# A nanobody against the Neisseriaceae Imm33 domain-containing immunity protein

An aspartate on a short helical stretch marked the binding site on the Imm33 domain-containing immunity protein from Neisseriaceae. It lay among other acidic residues, next to a patch of aromatic side chains.

Target sequence: MNAFAQALSSALDRCIATNTVAKQNRPVGFLYREAPVFENDSGWRFFSGDETDEYTDDPDNFSIVSLADIAKTNPETAALLSQPEGSAWELAEDGTFQTVADWQPQD

Starting nanobody sequence: EVQLLESGGGLVQPGGSLRLSCAASGFLLILSPMSWVRQAPGKGPEWVSGIRSIRGKTYYADSVQGRFTISRDNSKNTLYLQMNSLRAEDTAVYYCARLRPGAFDDPNGGLDYDSRGQGTLVTVSS

Here is the predicted structure of the unmutated complex.
Amino acid sequence: MNAFAQALSSALDRCIATNTVAKQNRPVGFLYREAPVFENDSGWRFFSGDETDEYTDDPDNFSIVSLADIAKTNPETAALLSQPEGSAWELAEDGTFQTVADWQPQD
Amino acid sequence: EVQLLESGGGLVQPGGSLRLSCAASGFLLILSPMSWVRQAPGKGPEWVSGIRSIRGKTYYADSVQGRFTISRDNSKNTLYLQMNSLRAEDTAVYYCARLRPGAFDDPNGGLDYDSRGQGTLVTVSS
Repeated sequence: MNAFAQALSSALDRCIATNTVAKQNRPVGFLYREAPVFENDSGWRFFSGDETDEYTDDPDNFSIVSLADIAKTNPETAALLSQPEGSAWELAEDGTFQTVADWQPQD
Repeated sequence: EVQLLESGGGLVQPGGSLRLSCAASGFLLILSPMSWVRQAPGKGPEWVSGIRSIRGKTYYADSVQGRFTISRDNSKNTLYLQMNSLRAEDTAVYYCARLRPGAFDDPNGGLDYDSRGQGTLVTVSS
């Protein structure tokens, strides 16, 4: 982990991740950033990308975790974490994250 | 404990607009599927609109499609219903409701809630 990612991650920044990422250690396949909704929330939301809508409707399938922990286990996401609210990215087959055009979270 | 508090109802002429709000506390709105349900005098509850958790895909009853818009502001923990082109048949008490997981994958799930507010009255009079 580089020093920039460590410093950013230790600065009280939290995020929401599905438990496929946070507990099962599956790679991040989709991420987006929205306005913070709790104290120390970065606004980042992480998914493995294959979750069903029913899975994501259950609050028990999410964890609030440190942004540093996600960046440590998914280092290719670290460069994206400075991107602004409204940003969305998905993992392509070549291992790079691509922007998701016209993606909007609900308000 | 979970609380939902609706507001924004009132008297409006046909063709008018209202925006309902639902302030949530005791849970994170972003993590729960939510809906608006209405009940006209002497009738059973009718599902109006719903929004999935986190990514927020929206759904509408045929009777309101194109006129109503569900939305939320996750940073304020507040759900909204924008109601345009109101008709007399839209007169009802409107409730916001927190749905059980799986509600959007069940045809009758839009009324399968574990919490709702006390409601806000919308009267459309001509």

Every structure and binding effect described here was a computed estimate, plausible perhaps, but never measured. Residues are numbered sequentially along each chain, without an antibody numbering scheme.

That aspartate, the target's Asp57, met the nanobody's Pro33 in CDR1 and its Arg52 and Ser53 in CDR2. Nearby, the binder's Ile54 rested on the target's Phe47 and Phe62, while CDR3 reached the target's Glu54 and Asp58.

## Candidate 1: P33Y+S53Q+I54V

P33Y+S53Q+I54V was predicted to bind far more loosely than the starting design. In the binder, Pro33 had leaned against the target's Asp57, and Ser53 had hydrogen-bonded to that aspartate and to the backbone of the adjacent Thr56. Ile54 had combined its aromatic contacts with a backbone hydrogen bond to the target's Tyr32.

The candidate had no reliable binding pose. Larger side chains may have crowded Asp57, or valine may have covered the aromatic patch poorly, but the combination could not separate these effects. It was dropped.

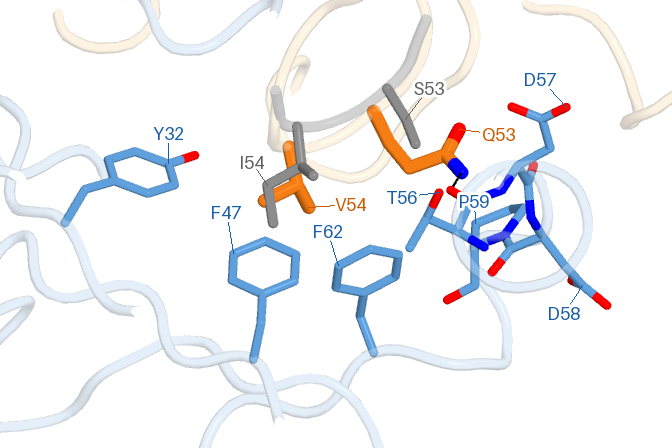
I54V and S53Q are shown near the target's Tyr32, Phe47, Asp57 and Phe62, with old side chains gray, new ones orange and target residues blue. These views use one predicted model apiece and draw its polar contacts as dashes; only those that persist from model to model count as bonds in the text.

## Candidate 2: P107Y

With P107Y, predicted affinity was maintained. Neither proline nor tyrosine at this CDR3 position made lasting contact with the target, so the aromatic ring apparently found no partner. Elsewhere, the binder's Ile54 gained packing against the target's Tyr32, without evident benefit. The starting design was retained.

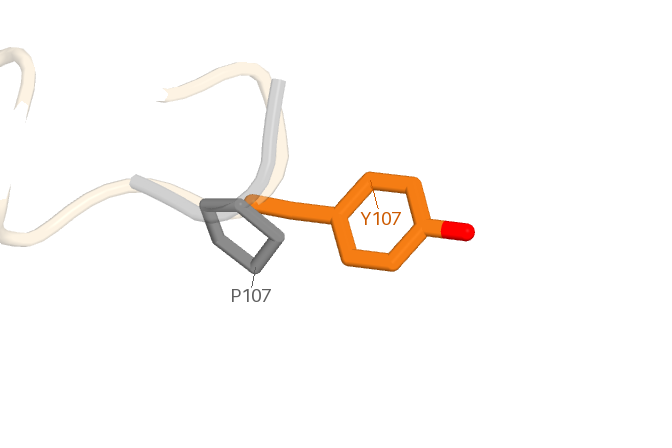
P107Y is shown, with no target residue near enough to be drawn.

## Candidate 3: R52H+R55H+G102N

R52H+R55H+G102N was computed to be a much worse binder. The nanobody's Arg52 had formed salt bridges with the target's Asp53 and Asp57. Its Arg55, also in CDR2, had grazed a surface including the target's Phe30 and Phe47, and Gly102 in CDR3 had only brushed the target's Glu54.

The candidate could not be placed with confidence. Histidine is shorter than arginine and mostly neutral, so lost charge pairing was a plausible cause, although any of the mutations could have contributed. None was kept.

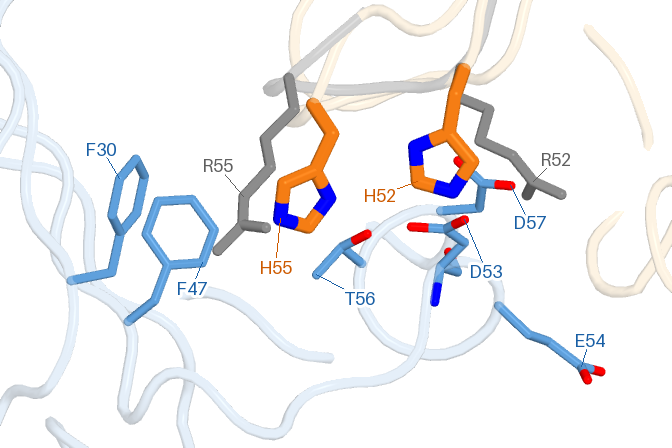
R52H and R55H are shown on the earlier design's pose, near the target's Phe30, Phe47, Asp53 and Asp57.

## Candidate 4: I54L

Against the target, I54L was predicted to perform on par with the best design so far. Leucine, like isoleucine, lay against Phe47 and Phe62 on the target's strands, though the backbone hydrogen bond to the target's Tyr32 disappeared. The aromatic patch seemed to accept either branching pattern in a hydrophobic side chain of this size. Isoleucine stayed.

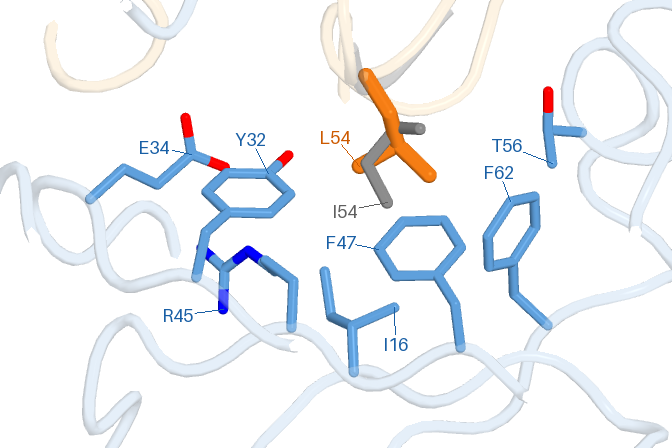
I54L is shown among the target's Tyr32, Arg45, Phe47 and Phe62.

## Candidate 5: S53A

S53A was evaluated next, and the resulting binder was predicted to be tighter than the best design so far. Removing the hydroxyl removed this CDR2 side chain's hydrogen bonds to the target's Thr56 and Asp57. Alanine kept the hydrogen bond from its own backbone to Asp57 and packed against that residue.

A hydroxyl must shed water to enter an interface, and its new bonds do not always repay the cost. A methyl group may therefore have fitted here more cheaply. S53A was carried forward.

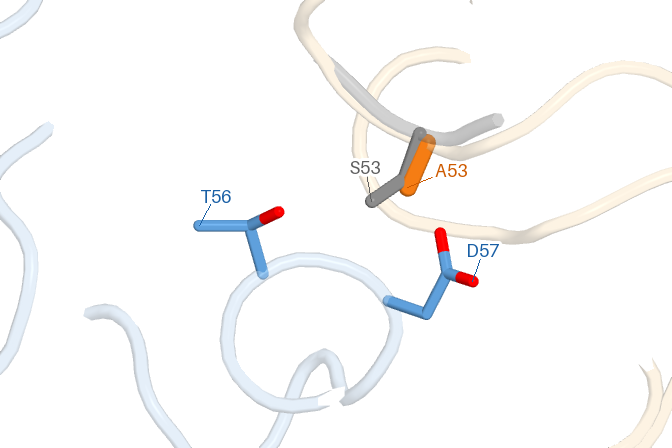
S53A is shown beside the target's Thr56 and Asp57.

## Candidate 6: R52K

R52K was expected to bind more loosely than the best design so far, which now carried Ala53. Lysine still touched the target's Asp57 but lacked arginine's salt bridges to it and to Asp53. In CDR1, Leu31 lost the target's Pro59 and Phe62, and Pro33 lost Asp57, although the binder's Arg55 gained contact with the target's Phe47.

Positive charge alone thus seemed insufficient. Arginine's broad guanidinium group can span neighbouring carboxylates, and this may also have held CDR1 in position. Arg52 was retained.

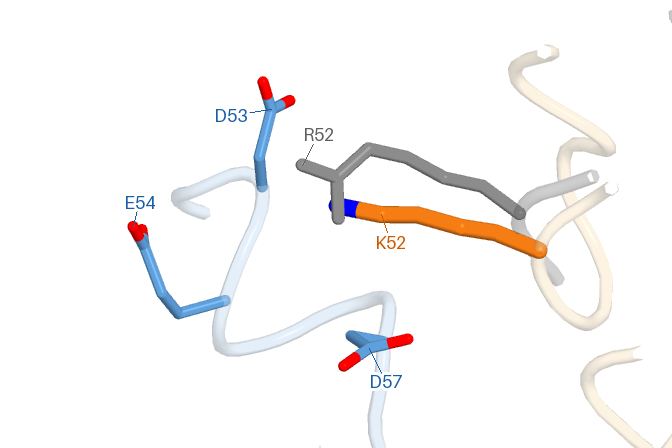
R52K is shown facing the target's Asp53, Glu54 and Asp57.

## Candidate 7: I51W

With I51W, predicted affinity worsened sharply. Ile51, at the start of CDR2, had made only glancing contact with the target's Gln106 in the best design so far, yet the tryptophan candidate yielded no dependable complex. That contact could hardly explain the result. The bulky indole may have disturbed the loop's shape or crowded the target's C-terminal tail. The mutation was discarded.

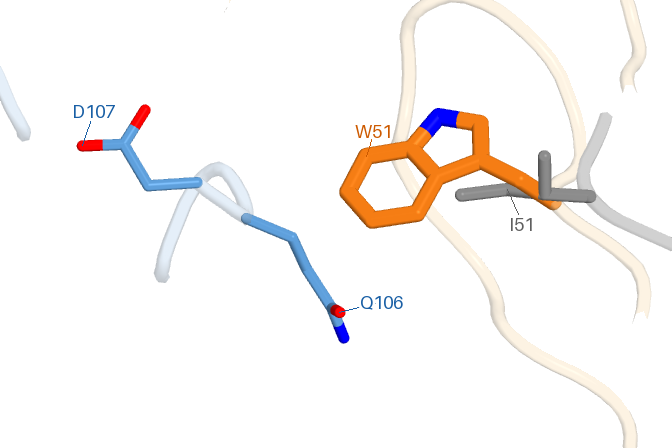
I51W is shown near the target's Gln106 and Asp107.

## Candidate 8: A53Q

A53Q was modelled as a far worse binder. Alanine had sat against the target's Asp57, close enough for a backbone hydrogen bond, whereas glutamine left the pose uncertain. A longer polar side chain probably had no room where the chains approached so closely. Glutamine here might also have been enough to account for the first candidate's result. Alanine stayed.

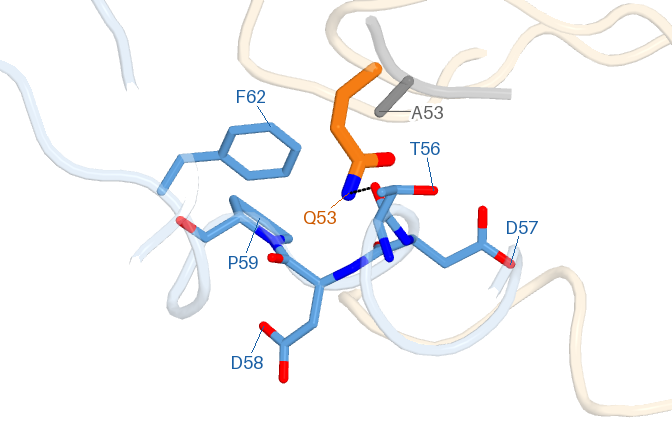
A53Q is shown near the target's Thr56, Asp57, Asp58, Pro59 and Phe62.

## Candidate 9: R55N

Against the target, R55N was predicted to perform far worse than the best design so far. The binder's Arg55 had by now settled against Phe30 on a target strand, and with asparagine no convincing arrangement emerged. Arginine can lay its long chain and flat cationic end on an aromatic ring, and its charge suits an acidic target. Short, neutral asparagine presumably offered neither advantage, and it was not kept.

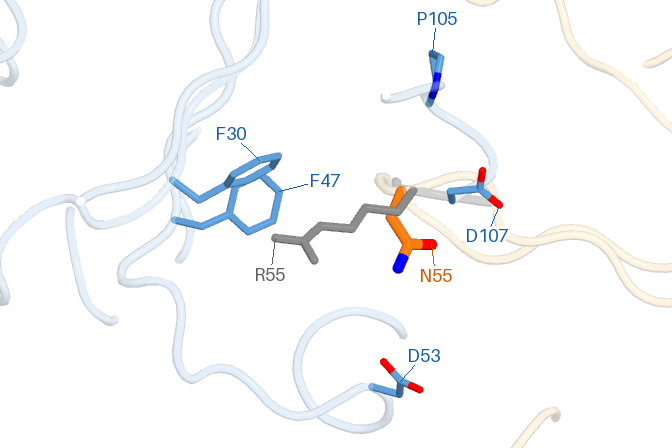
R55N is shown near the target's Phe30, Phe47, Asp53, Pro105 and Asp107.

## Candidate 10: A53Y

When A53Y was evaluated, the resulting binder was predicted to be far looser than the best design so far. Alanine's packing and backbone hydrogen bond with the target's Asp57 gave way to an unresolved binding mode. Tyrosine and glutamine differ in chemistry but are both much larger than alanine or serine, which pointed to a size limit. Alanine again remained.

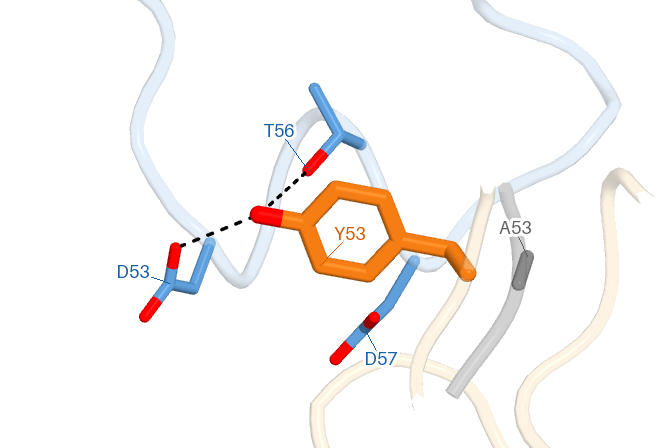
A53Y is shown beside the target's Asp53, Thr56 and Asp57.

## Candidate 11: I54M

I54M was predicted to bind more tightly than the best design so far. Methionine preserved isoleucine's contacts with the target's Phe47 and Phe62 and also reached its Arg45. The neighbouring binder residue, Arg55, gained contact with the target's Trp103.

Methionine is unbranched and flexible, and its polarizable sulfur suits aromatic rings, so it may have followed this surface more closely. I54M was carried forward alongside S53A.

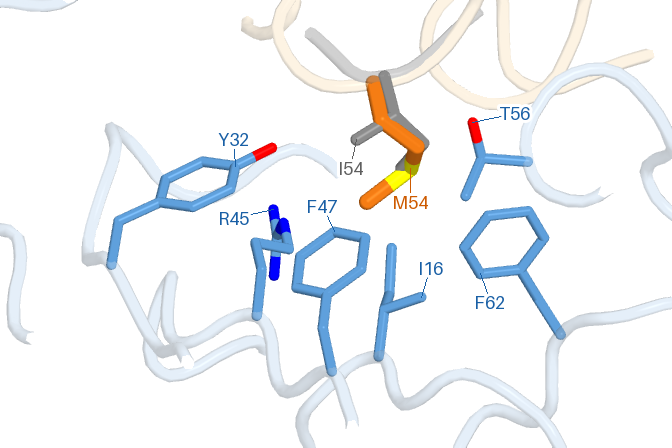
I54M is shown among the target's Tyr32, Arg45, Phe47 and Phe62.

## Candidate 12: M54L

With M54L, predicted affinity worsened greatly. Leucine touched the target's Arg45, Phe47 and Phe62, as methionine had, and even added a backbone hydrogen bond to the target's Tyr32. The contacts therefore did not explain the loss. Its direction did agree with leucine having only matched isoleucine earlier, suggesting that methionine's shape or sulfur mattered beyond simple hydrophobicity. Met54 stayed.

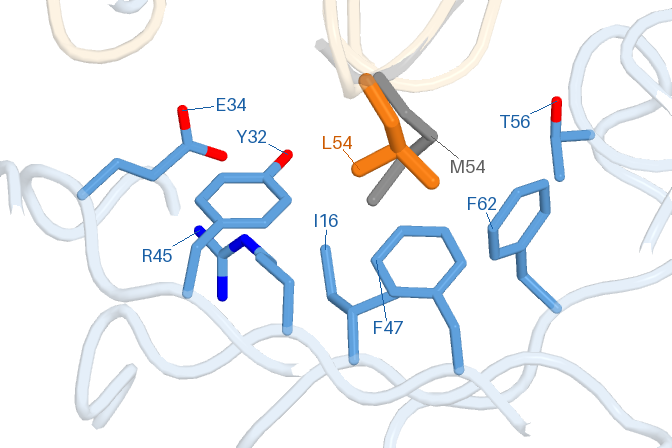
M54L is shown with the target's Tyr32, Arg45, Phe47 and Phe62.

## Candidate 13: R52Q

R52Q was computed to be a much poorer binder. Glutamine can donate hydrogen bonds but cannot replace arginine's salt bridges to the target's Asp53 and Asp57, and no trustworthy pose was found. Together with the milder loss for lysine, this suggested that both charge and guanidinium geometry mattered. Arginine was kept.

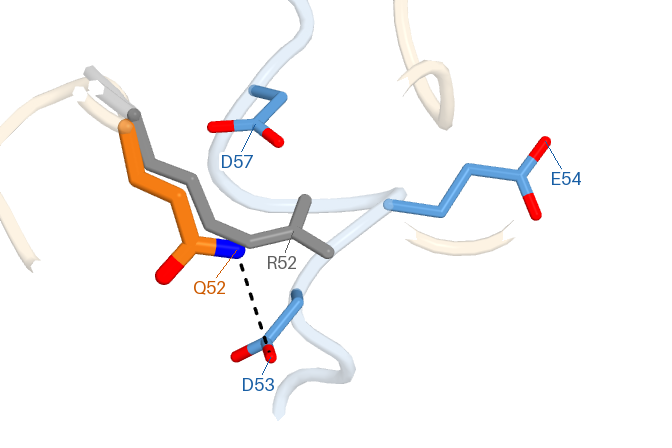
R52Q is shown opposite the target's Asp53, Glu54 and Asp57.

## Candidate 14: K57R

Against the target, K57R was predicted to perform about as well as the best design so far. At this CDR2 position, lysine and arginine alike only skimmed the target's Asp53. The charge was unchanged, and the guanidinium apparently had little to offer without a close partner. The binder kept Lys57.

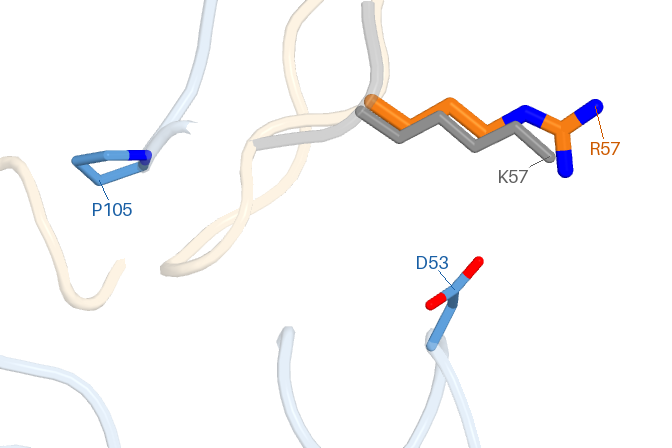
K57R is shown near the target's Asp53 and Pro105.

## Candidate 15: I30V+D105E+G110P

The evaluation of I30V+D105E+G110P gave a binder predicted to be tighter than the best design so far. In CDR1, Val30 kept isoleucine's faint contacts with the target's Ile16, Glu34 and Val37 but no longer brushed Arg45. In CDR3, Glu105 lay against the target's Glu54, as aspartate had, and its negative charge now approached the target's Asp57 as well. Binder position 110 had no persistent target contact before or after.

These contacts offered no clear reason for the gain. Proline may have stiffened CDR3 in a useful conformation, but no mutation was tested alone. All three were carried forward.

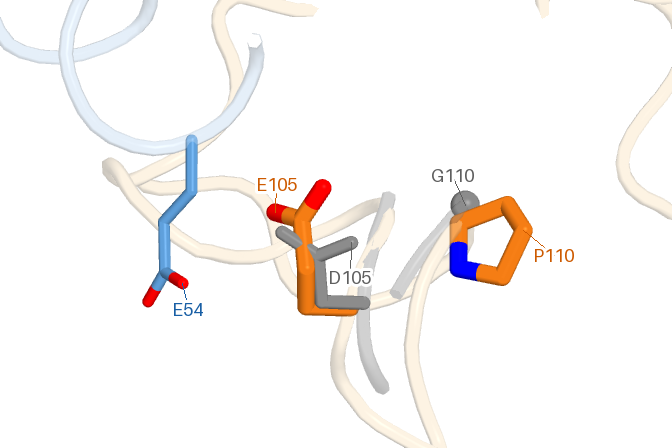
D105E and G110P are shown with the target's Glu54.

## Candidate 16: L28Y

L28Y was expected to bind on par with the best design so far. Leu28 in CDR1 had lightly touched the target's Val37, Phe38 and Ile64, whereas tyrosine rested against Phe38. This aromatic pairing on a target loop may have been too exposed to add much. The mutation was not adopted.

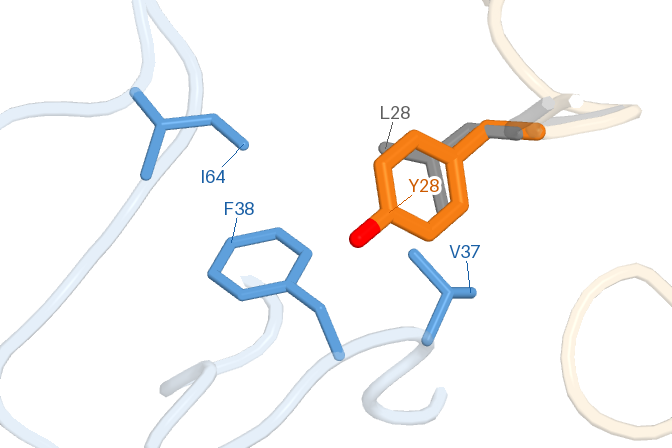
L28Y is shown near the target's Val37, Phe38 and Ile64.

## The final design: I30V+S53A+I54M+D105E+G110P

Candidate 15 was the best overall. It had a confidently modelled interface and was predicted to bind far better than the starting nanobody.

Final sequence: EVQLLESGGGLVQPGGSLRLSCAASGFLLVLSPMSWVRQAPGKGPEWVSGIRAMRGKTYYADSVQGRFTISRDNSKNTLYLQMNSLRAEDTAVYYCARLRPGAFEDPNGPLDYDSRGQGTLVTVSS

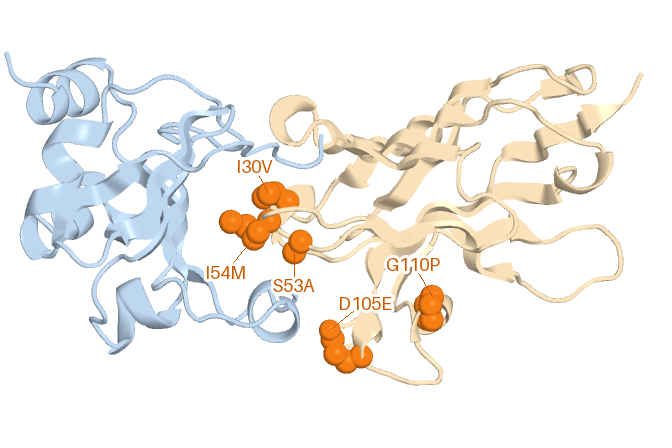
The final complex is shown with the target pale blue, the binder pale orange and the side chains that differ from the start as orange spheres.

## What the target wanted from a binder

The predictions favored an interface carried by CDR2 positions 52 to 55. Arginine at 52 bridged the target's Asp53 and Asp57, and a small alanine at 53 sat with its backbone bonded to Asp57. Flexible methionine at 54 covered the target's Arg45, Phe47 and Phe62, and arginine at 55 lay on its Phe30. Around this core, the binder's Leu31, Pro33 and Pro101 supplied packing, and framework Asn74 hydrogen-bonded to the target's Glu34. I30V+D105E+G110P was favored as a set, with the individual contributions unknown.

The predictions argued against bulky side chains at binder position 53, tryptophan at 51, shorter or neutral replacements for the arginines at 52 and 55, and branched residues in place of Met54. Single mutations at the more peripheral binder positions 28, 57 and 107 left predicted affinity essentially unchanged.